Fitting a nanobody to an OmpR/PhoB-type domain

A surface that mixes oily side chains, charges and exposed backbone poses a chemical problem: a binder has to cover the nonpolar parts without stranding polar groups that would otherwise bond to water. The site studied here, on an OmpR/PhoB-type domain-containing protein from Arcobacteraceae, was such a surface, made mostly of loops with some helix and strand. Every structure and binding outcome described below was computed, not measured.

Target sequence: MYYFDSKTITFNNCVVALTKKELEVLDILCKNINKNISYEYLKDIVWINKNISDSTVQNVVSRLKKKLDDINIENISNFGYVLKK

Starting nanobody: QVQLQESGGGLVQAGGSLRLSCAASGRTSSIIAMGWFRQAPGKEREFVAAINFLFDTIKYVDSVKGRFTISRDNSKNTVYLEMNSLKPEDTAVYYCGATTQIPRSISDIRAYHYWGQGTQVTVSS

In silico complex, binder last:
Amino acid sequence: MYYFDSKTITFNNCVVALTKKELEVLDILCKNINKNISYEYLKDIVWINKNISDSTVQNVVSRLKKKLDDINIENISNFGYVLKK
Amino acid sequence: QVQLQESGGGLVQAGGSLRLSCAASGRTSSIIAMGWFRQAPGKEREFVAAINFLFDTIKYVDSVKGRFTISRDNSKNTVYLEMNSLKPEDTAVYYCGATTQIPRSISDIRAYHYWGQGTQVTVSS
Repeated sequence: MYYFDSKTITFNNCVVALTKKELEVLDILCKNINKNISYEYLKDIVWINKNISDSTVQNVVSRLKKKLDDINIENISNFGYVLKK
Repeated sequence: QVQLQESGGGLVQAGGSLRLSCAASGRTSSIIAMGWFRQAPGKEREFVAAINFLFDTIKYVDSVKGRFTISRDNSKNTVYLEMNSLKPEDTAVYYCGATTQIPRSISDIRAYHYWGQGTQVTVSS
């Protein structure tokens, strides 16, 4: 059966490749399991010195949820996200 | 390079219990998930239980829910499978698997690239 590392396209889609922004957001959430993380905190750490919209953050989190079947990221209305154990 | 060593298999009567251990060595800090898989004679290796080390999530195959418990020690180099209420249908070689890449799902055997040699579990009626 075909198998590839994260730097190549996989035939079976059993491992995931994440963009730099996806990795950075994921790293913050994984280091803060069960803690609420604001949109502003993510923007400041991941998109340093840039004026970006909440929708940019939302799109990155949406892609993480779509790529990772085991992840439990909950939306905190008008605030941000929490990665639940 | 990651190496896996299973132990704890054996012969047990139906209704009995066993605890399997899987010790990881080598570049263990790179491990993203570890799990247990089993292969009965004439059948394909199937998922039993796994832990995702990034999200601290656990998954089980339905046929073992409520009877088997997967856990890991504080060192995070060893995972265990506590098997209770064993049935003859649980008879198989049990393999420990590990991956160093981010799996889409920890229940997908295709994501695992490191394997132990297996430990036999035989449940007699």

Residues were numbered sequentially along each chain, without an antibody scheme. In the starting model, the nanobody's CDR2 placed F55 against target L26, C30, D70 and I71, and K59 formed a salt bridge with target D70. In CDR3, I102 made a backbone hydrogen bond with target V16, while R104 did the same with target C14 and D69. All mutations were in the nanobody, and each candidate was compared with the reference, the best design up to that point.

P103G + I106V + A111P was predicted to be severely damaging. In the CDR3 of the reference, P103 and A111 had grazed target C14 and V15, and I106 had rested on target D70. The candidate could not be placed reliably. Removing one proline and adding another may have disturbed the loop's shape.

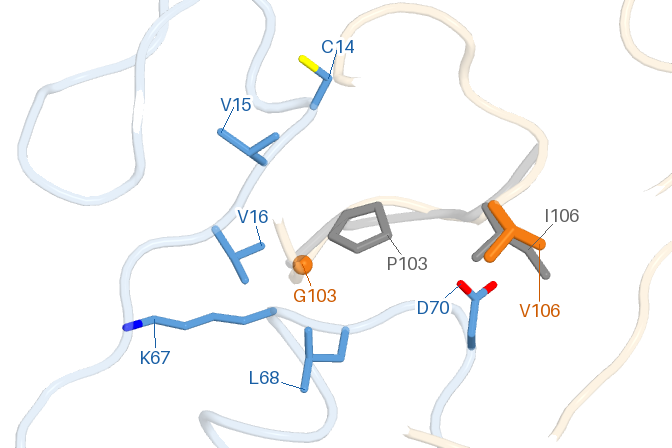
P103G and I106V, overlaid on the reference pose near target C14, V15, L68 and D70, with old side chains gray, new ones orange and target residues blue. Dashes in these pictures mark polar contacts in a single prediction; the description keeps to bonds found in a majority of the models.

Q101T + H113W was expected to reduce affinity. The shorter threonine gave up most of Q101's packing on target V15, while W113 reached target F11 from a position with no steady contact before. The new aromatic contact apparently did not cover the pair's costs.

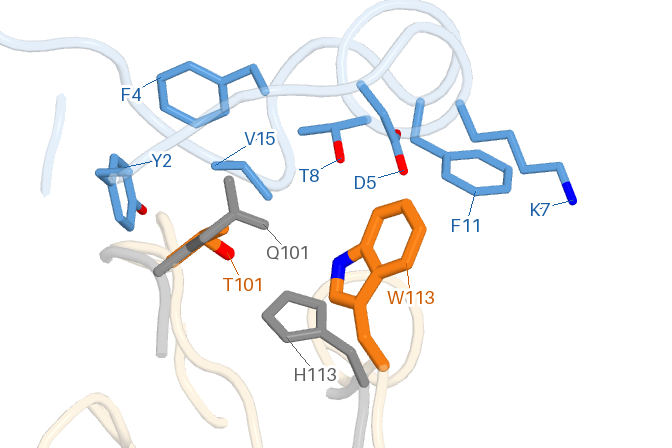
Q101T and H113W, with target residues including F4, F11 and V15.

With D108W, predicted affinity fell. A glancing contact with target C14 became proper packing, so the contacts did not explain the decline. The start remained the reference.

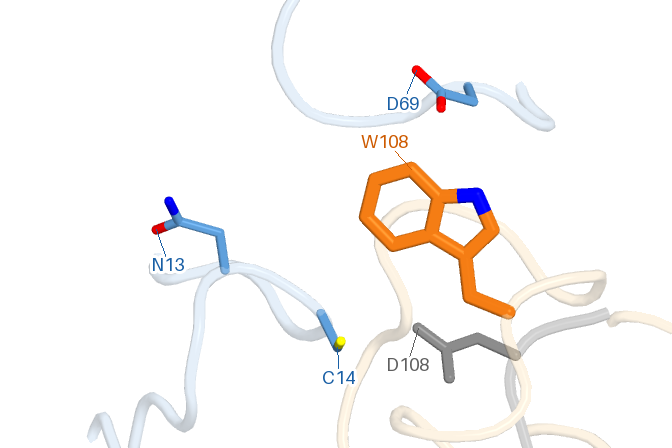
D108W beside target N13, C14 and D69.

I106K + R110Y was predicted to impair binding. K106 added a salt bridge to target D70, but Y110 lost the arginine's contact with target C14, and the binder shifted. I102 acquired a backbone bond to target N13 while losing its hold on target V16, and K59 lost its own bridge to target D70. One salt bridge had effectively replaced another.

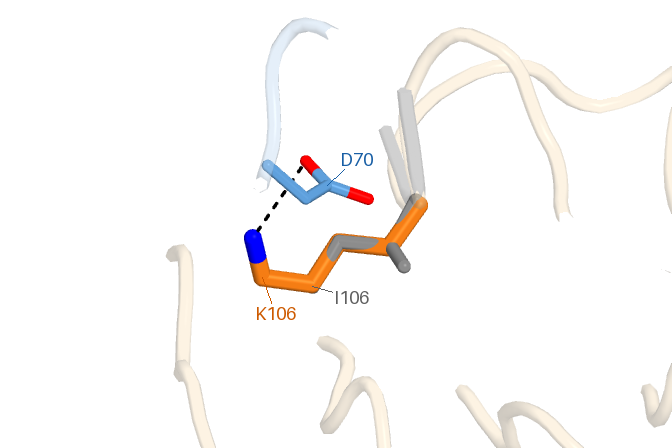
I106K at target D70, with the earlier binder overlaid on the new pose.

F55W + R104Q + D108V was expected to be a weaker binder. W55 added contacts with target L83 and the backbone of target D70, and V108 stayed peripheral. Q104 kept the backbone pairing, but lost arginine's salt bridge to target D69 and its hydrogen bonds to the backbone of target N13 and K66. Losing that long, positive side chain was a plausible cause, though it was not tested alone.

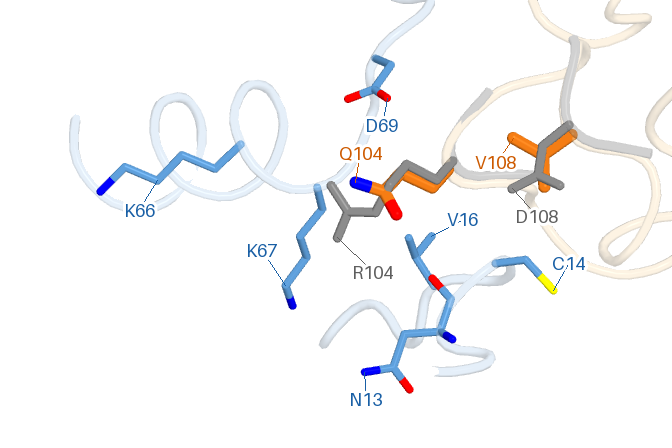
R104Q and D108V, with target N13, C14, K66 and D69.

N52D + P103G was predicted to impair binding greatly, and the model found no dependable docking position. The first mutation put a negative charge in CDR2 near target D70, which N52 had only brushed. The second again replaced rigid proline with flexible glycine. Either repulsion or a looser CDR3 could have been responsible.

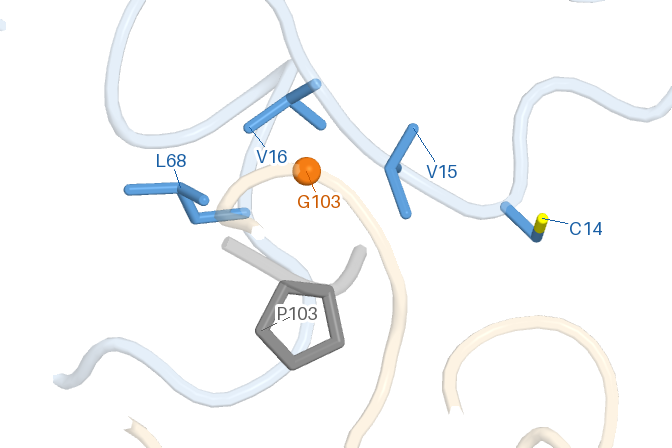
P103G overlaid on the reference pose, near target C14, V15, V16 and L68.

For I102R + R104L + I106F, predicted affinity fell steeply. These residues had held target V16, D69 and D70, respectively, and the candidate had no trustworthy pose. Putting a charge at a nonpolar contact while removing one from a salt bridge probably suited neither spot.

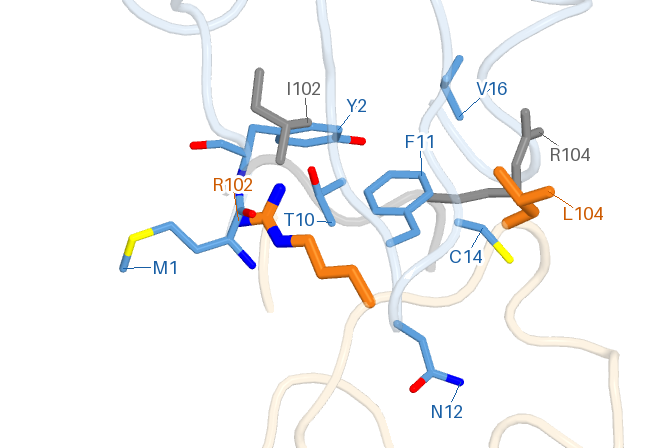
R104L and I102R, with target residues including N12, C14 and V16.

D56E + R110N was predicted to be tolerated, with no clear gain. The longer E56 in CDR2 reached target I33 and formed a salt bridge with target K85, while N110 still lay against target C14. A salt bridge must repay the cost of taking two charges partly out of water, which may be why it brought so little. The reference was unchanged.

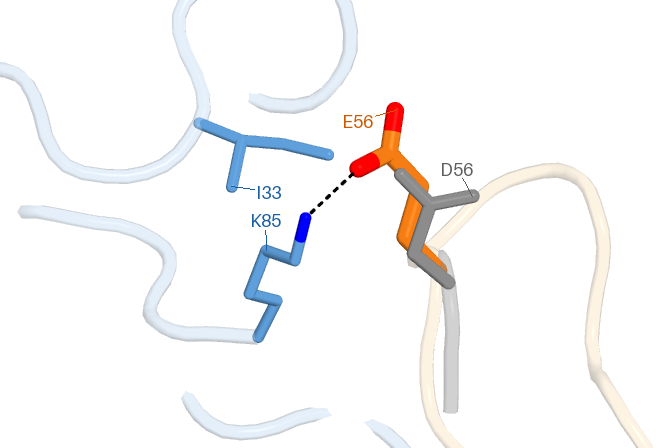
D56E beside target I33 and K85.

Q101L was expected to leave affinity about the same. Leucine lay against target V15 as glutamine had, suggesting that this contact did not need the amide group.

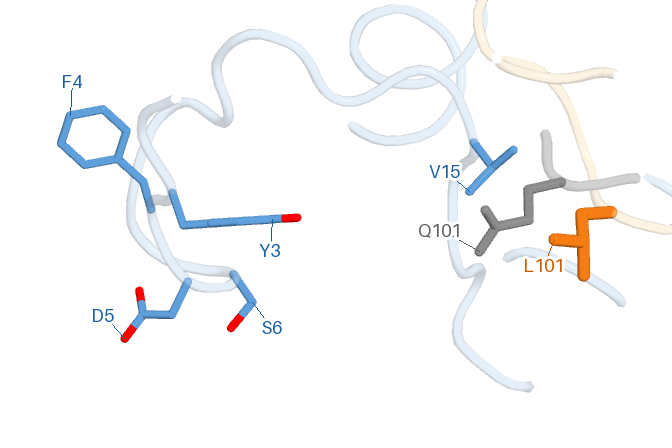
Q101L, with target residues including F4 and V15.

I102W was predicted to improve binding. Tryptophan retained isoleucine's backbone bond and packing with target V16, and extended to target L18 and the helical L23 and L26. Its broad ring seemed to cover a hydrophobic patch that isoleucine had left largely unused. Elsewhere, T57 gained a hydrogen bond to the backbone of target D70, and R104 lost its salt bridge to target D69. This candidate became the reference.

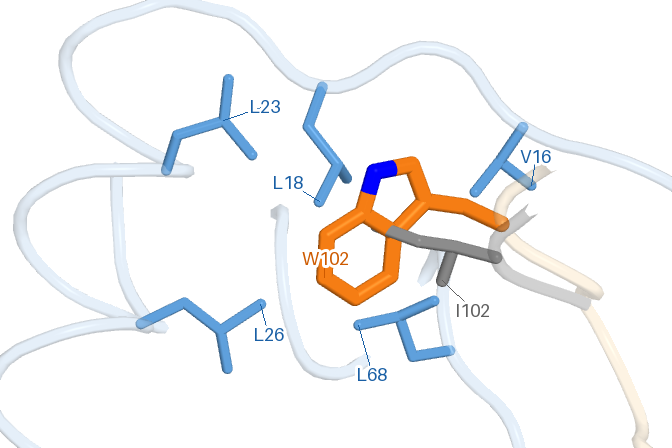
I102W among target V16, L18, L23, L26 and L68.

D56A + R104K was expected to enhance affinity. A56 still touched target K85, though without the salt bridge D56 had made in the new reference. K104 preserved the backbone pairing with target C14 and D69, gave up hydrogen bonds to the backbone of target N13 and K67, and restored the bridge to target D69. That charge pair may have been the more useful one, although neither mutation was isolated. Both were carried forward.

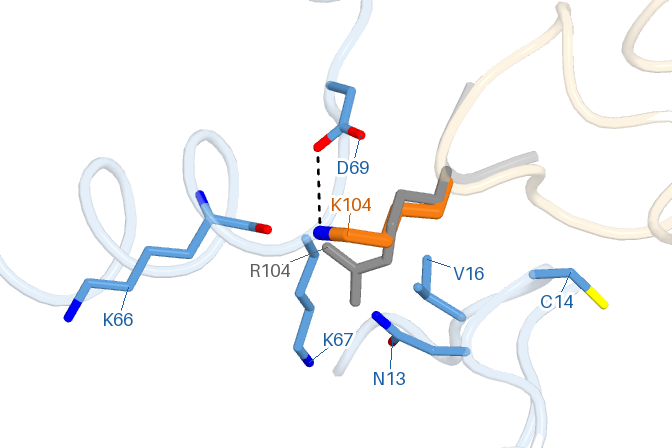
R104K, with target N13, C14, V16, K66, K67 and D69.

L54Y + K104R + R110K was predicted to be neutral and was not kept. Position 54 still only skimmed target C30 and I33, and position 110 stayed on target C14. The returning arginine lacked the bridge to target D69 but regained the hydrogen bond to target N13. This cautioned against crediting lysine alone for the previous gain.

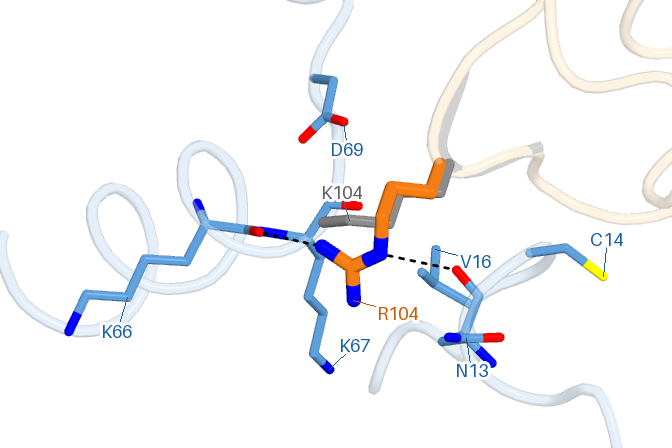
K104R, with target N13, C14, V16, K66, K67 and D69.

With A56I + Q101L, predicted affinity held steady. The new side chains touched the same partners as the old, target K85 and V15, so extra hydrophobicity apparently had little to offer there. The reference stood.

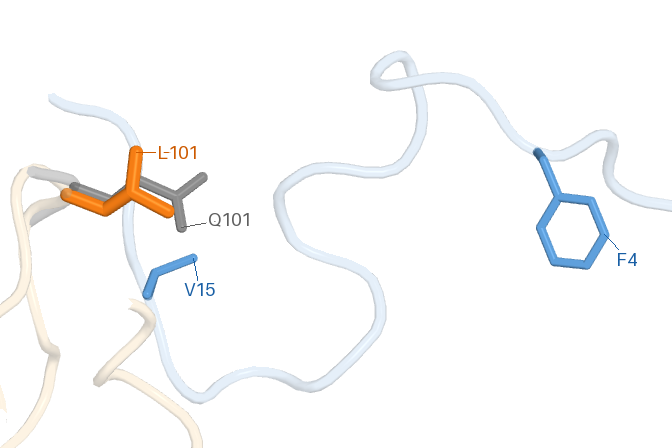
Q101L beside target F4 and V15.

W102I was expected to be a weaker binder. Isoleucine kept target V16 and L18 but lost target L23, L26 and L68, although F55 took up the L68 contact. As a single reversal, it supported the inference that the large ring's coverage of the leucines mattered. Tryptophan stayed.

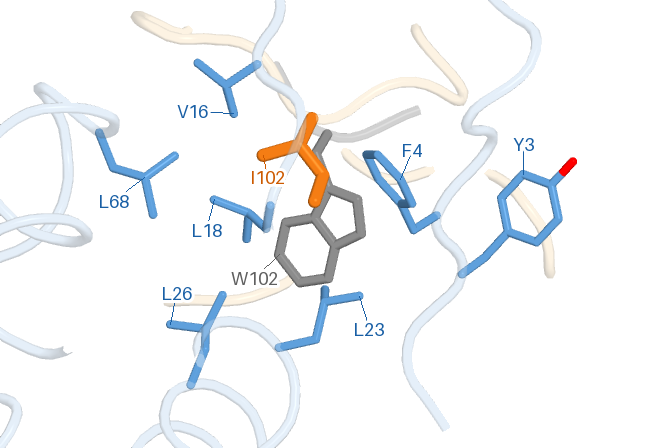
W102I among target V16, L18, L23, L26 and L68.

Q101T + W102L + K104R was predicted to be highly damaging. The binder moved, T101 left target V15, and L102 retained only target L68. R104 formed a salt bridge with target D69, but the backbone bonds to target V16 and C14 were both gone. The smaller residues at 101 and 102 may have let CDR3 slip from that stretch of the target.

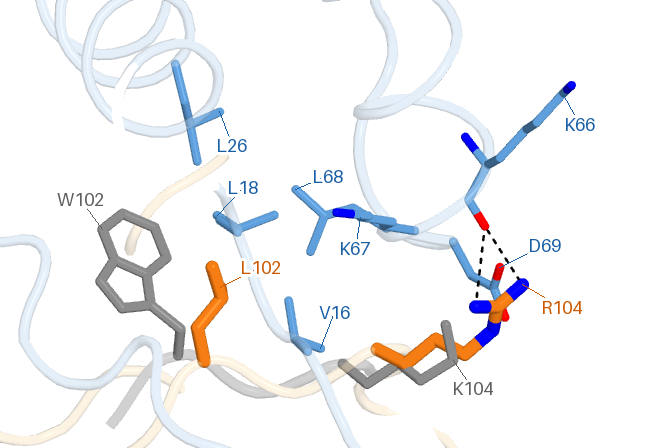
K104R and W102L, with target residues including V16, L18, L68 and D69.

S30Y + S105D + A111V was expected to reduce affinity sharply, and no reliable complex emerged. S30, in CDR1, had made no steady contact. S105 had sat close to target D69 and D70, where another acid could be repelled, and A111 close to target C14 and V15, where valine might crowd the loop. These possibilities could not be separated.

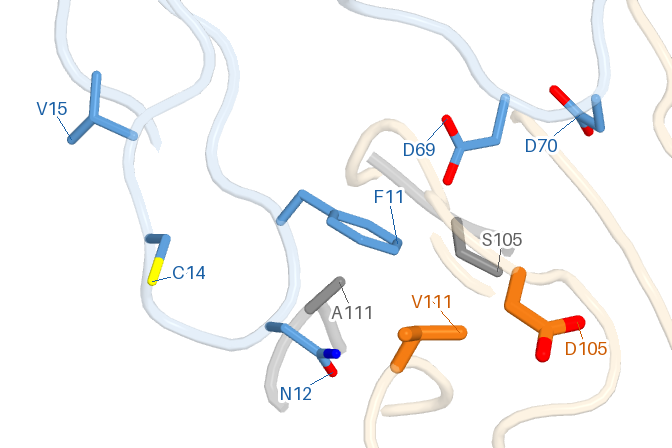
S105D and A111V, with target C14, V15, D69 and D70.

T100V + W102Y + S105R was predicted to be advantageous. V100, like the threonine, made no steady contact. Y102 covered less than tryptophan but kept target L18 and L23 and the backbone bond to target V16. R105 turned a marginal contact into packing and a salt bridge with target D69, while at target D70, K59 traded its bridge for packing and I106 lost its packing. A second positive charge beside target D69 was a plausible source of the gain, though untested alone. All three mutations entered the reference.

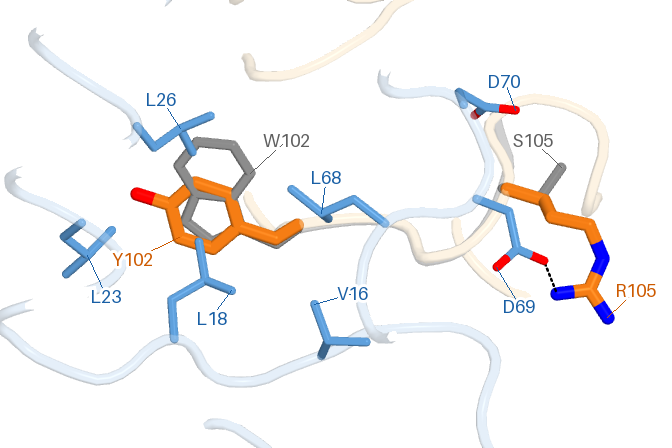
W102Y and S105R, with target V16, L18, L23, D69 and D70.

With A111K, predicted affinity dropped drastically, and the binder could no longer be positioned with confidence. Alanine had made only light contact with target C14 and V15. Since this mutation came alone, it suggested that a long, charged side chain fitted poorly either against the target or within CDR3 itself.

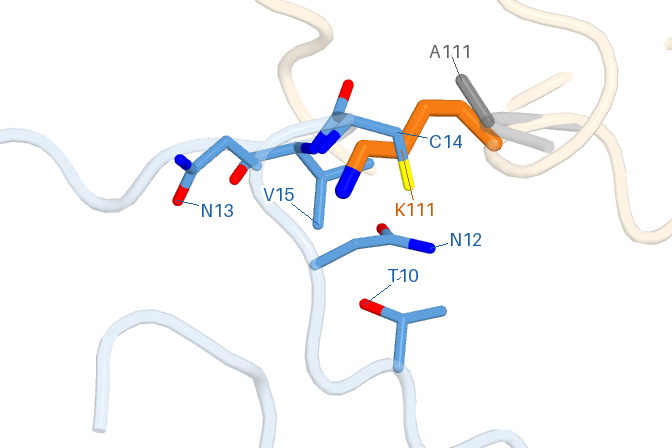
A111K overlaid on the reference pose, near target N12, N13, C14 and V15.

The best design therefore carried D56A + T100V + I102Y + R104K + S105R. It was expected to be a far stronger binder than the start, and its interface was modelled with confidence.

Final nanobody: QVQLQESGGGLVQAGGSLRLSCAASGRTSSIIAMGWFRQAPGKEREFVAAINFLFATIKYVDSVKGRFTISRDNSKNTVYLEMNSLKPEDTAVYYCGATVQYPKRISDIRAYHYWGQGTQVTVSS

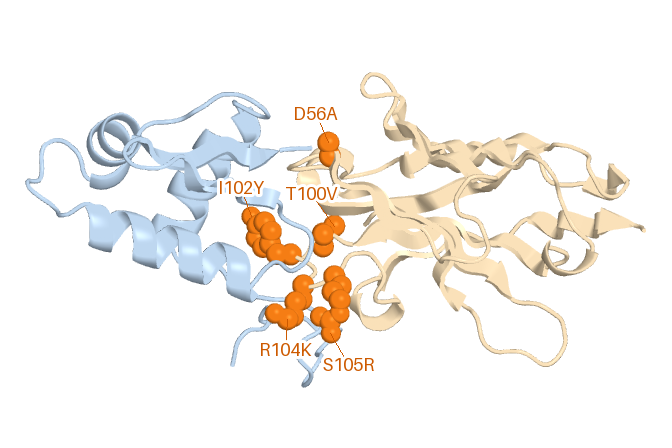
The final complex, with the target pale blue, the nanobody pale orange and side chains that differ from the start as orange spheres.

Overall, the predictions favored a CDR3 that paired its backbone with target V16, C14 and D69 through binder positions 102 and 104. They favored a large aromatic side chain at 102, tryptophan or tyrosine, reaching the target's leucines, and positive residues at 104 and 105 beside target D69. In CDR2, F55 supplied an aromatic contact with target C30, I71 and L83, while T57 and K59 joined CDR3's I106 around target D70. Positions 56 and 110 accepted several side chains, and 101 accepted glutamine or leucine.

The predictions argued against an aliphatic residue at 102, tryptophan at 108 and lysine at 111, where alanine was the safest choice. Less certainly, because these changes came only in combinations, they disfavored glycine at 103, threonine at 101, an uncharged residue at 104 and new acids facing target D69 and D70. Extra contacts or salt bridges did not by themselves raise predicted affinity, and every improvement left the CDR3 backbone pairing intact.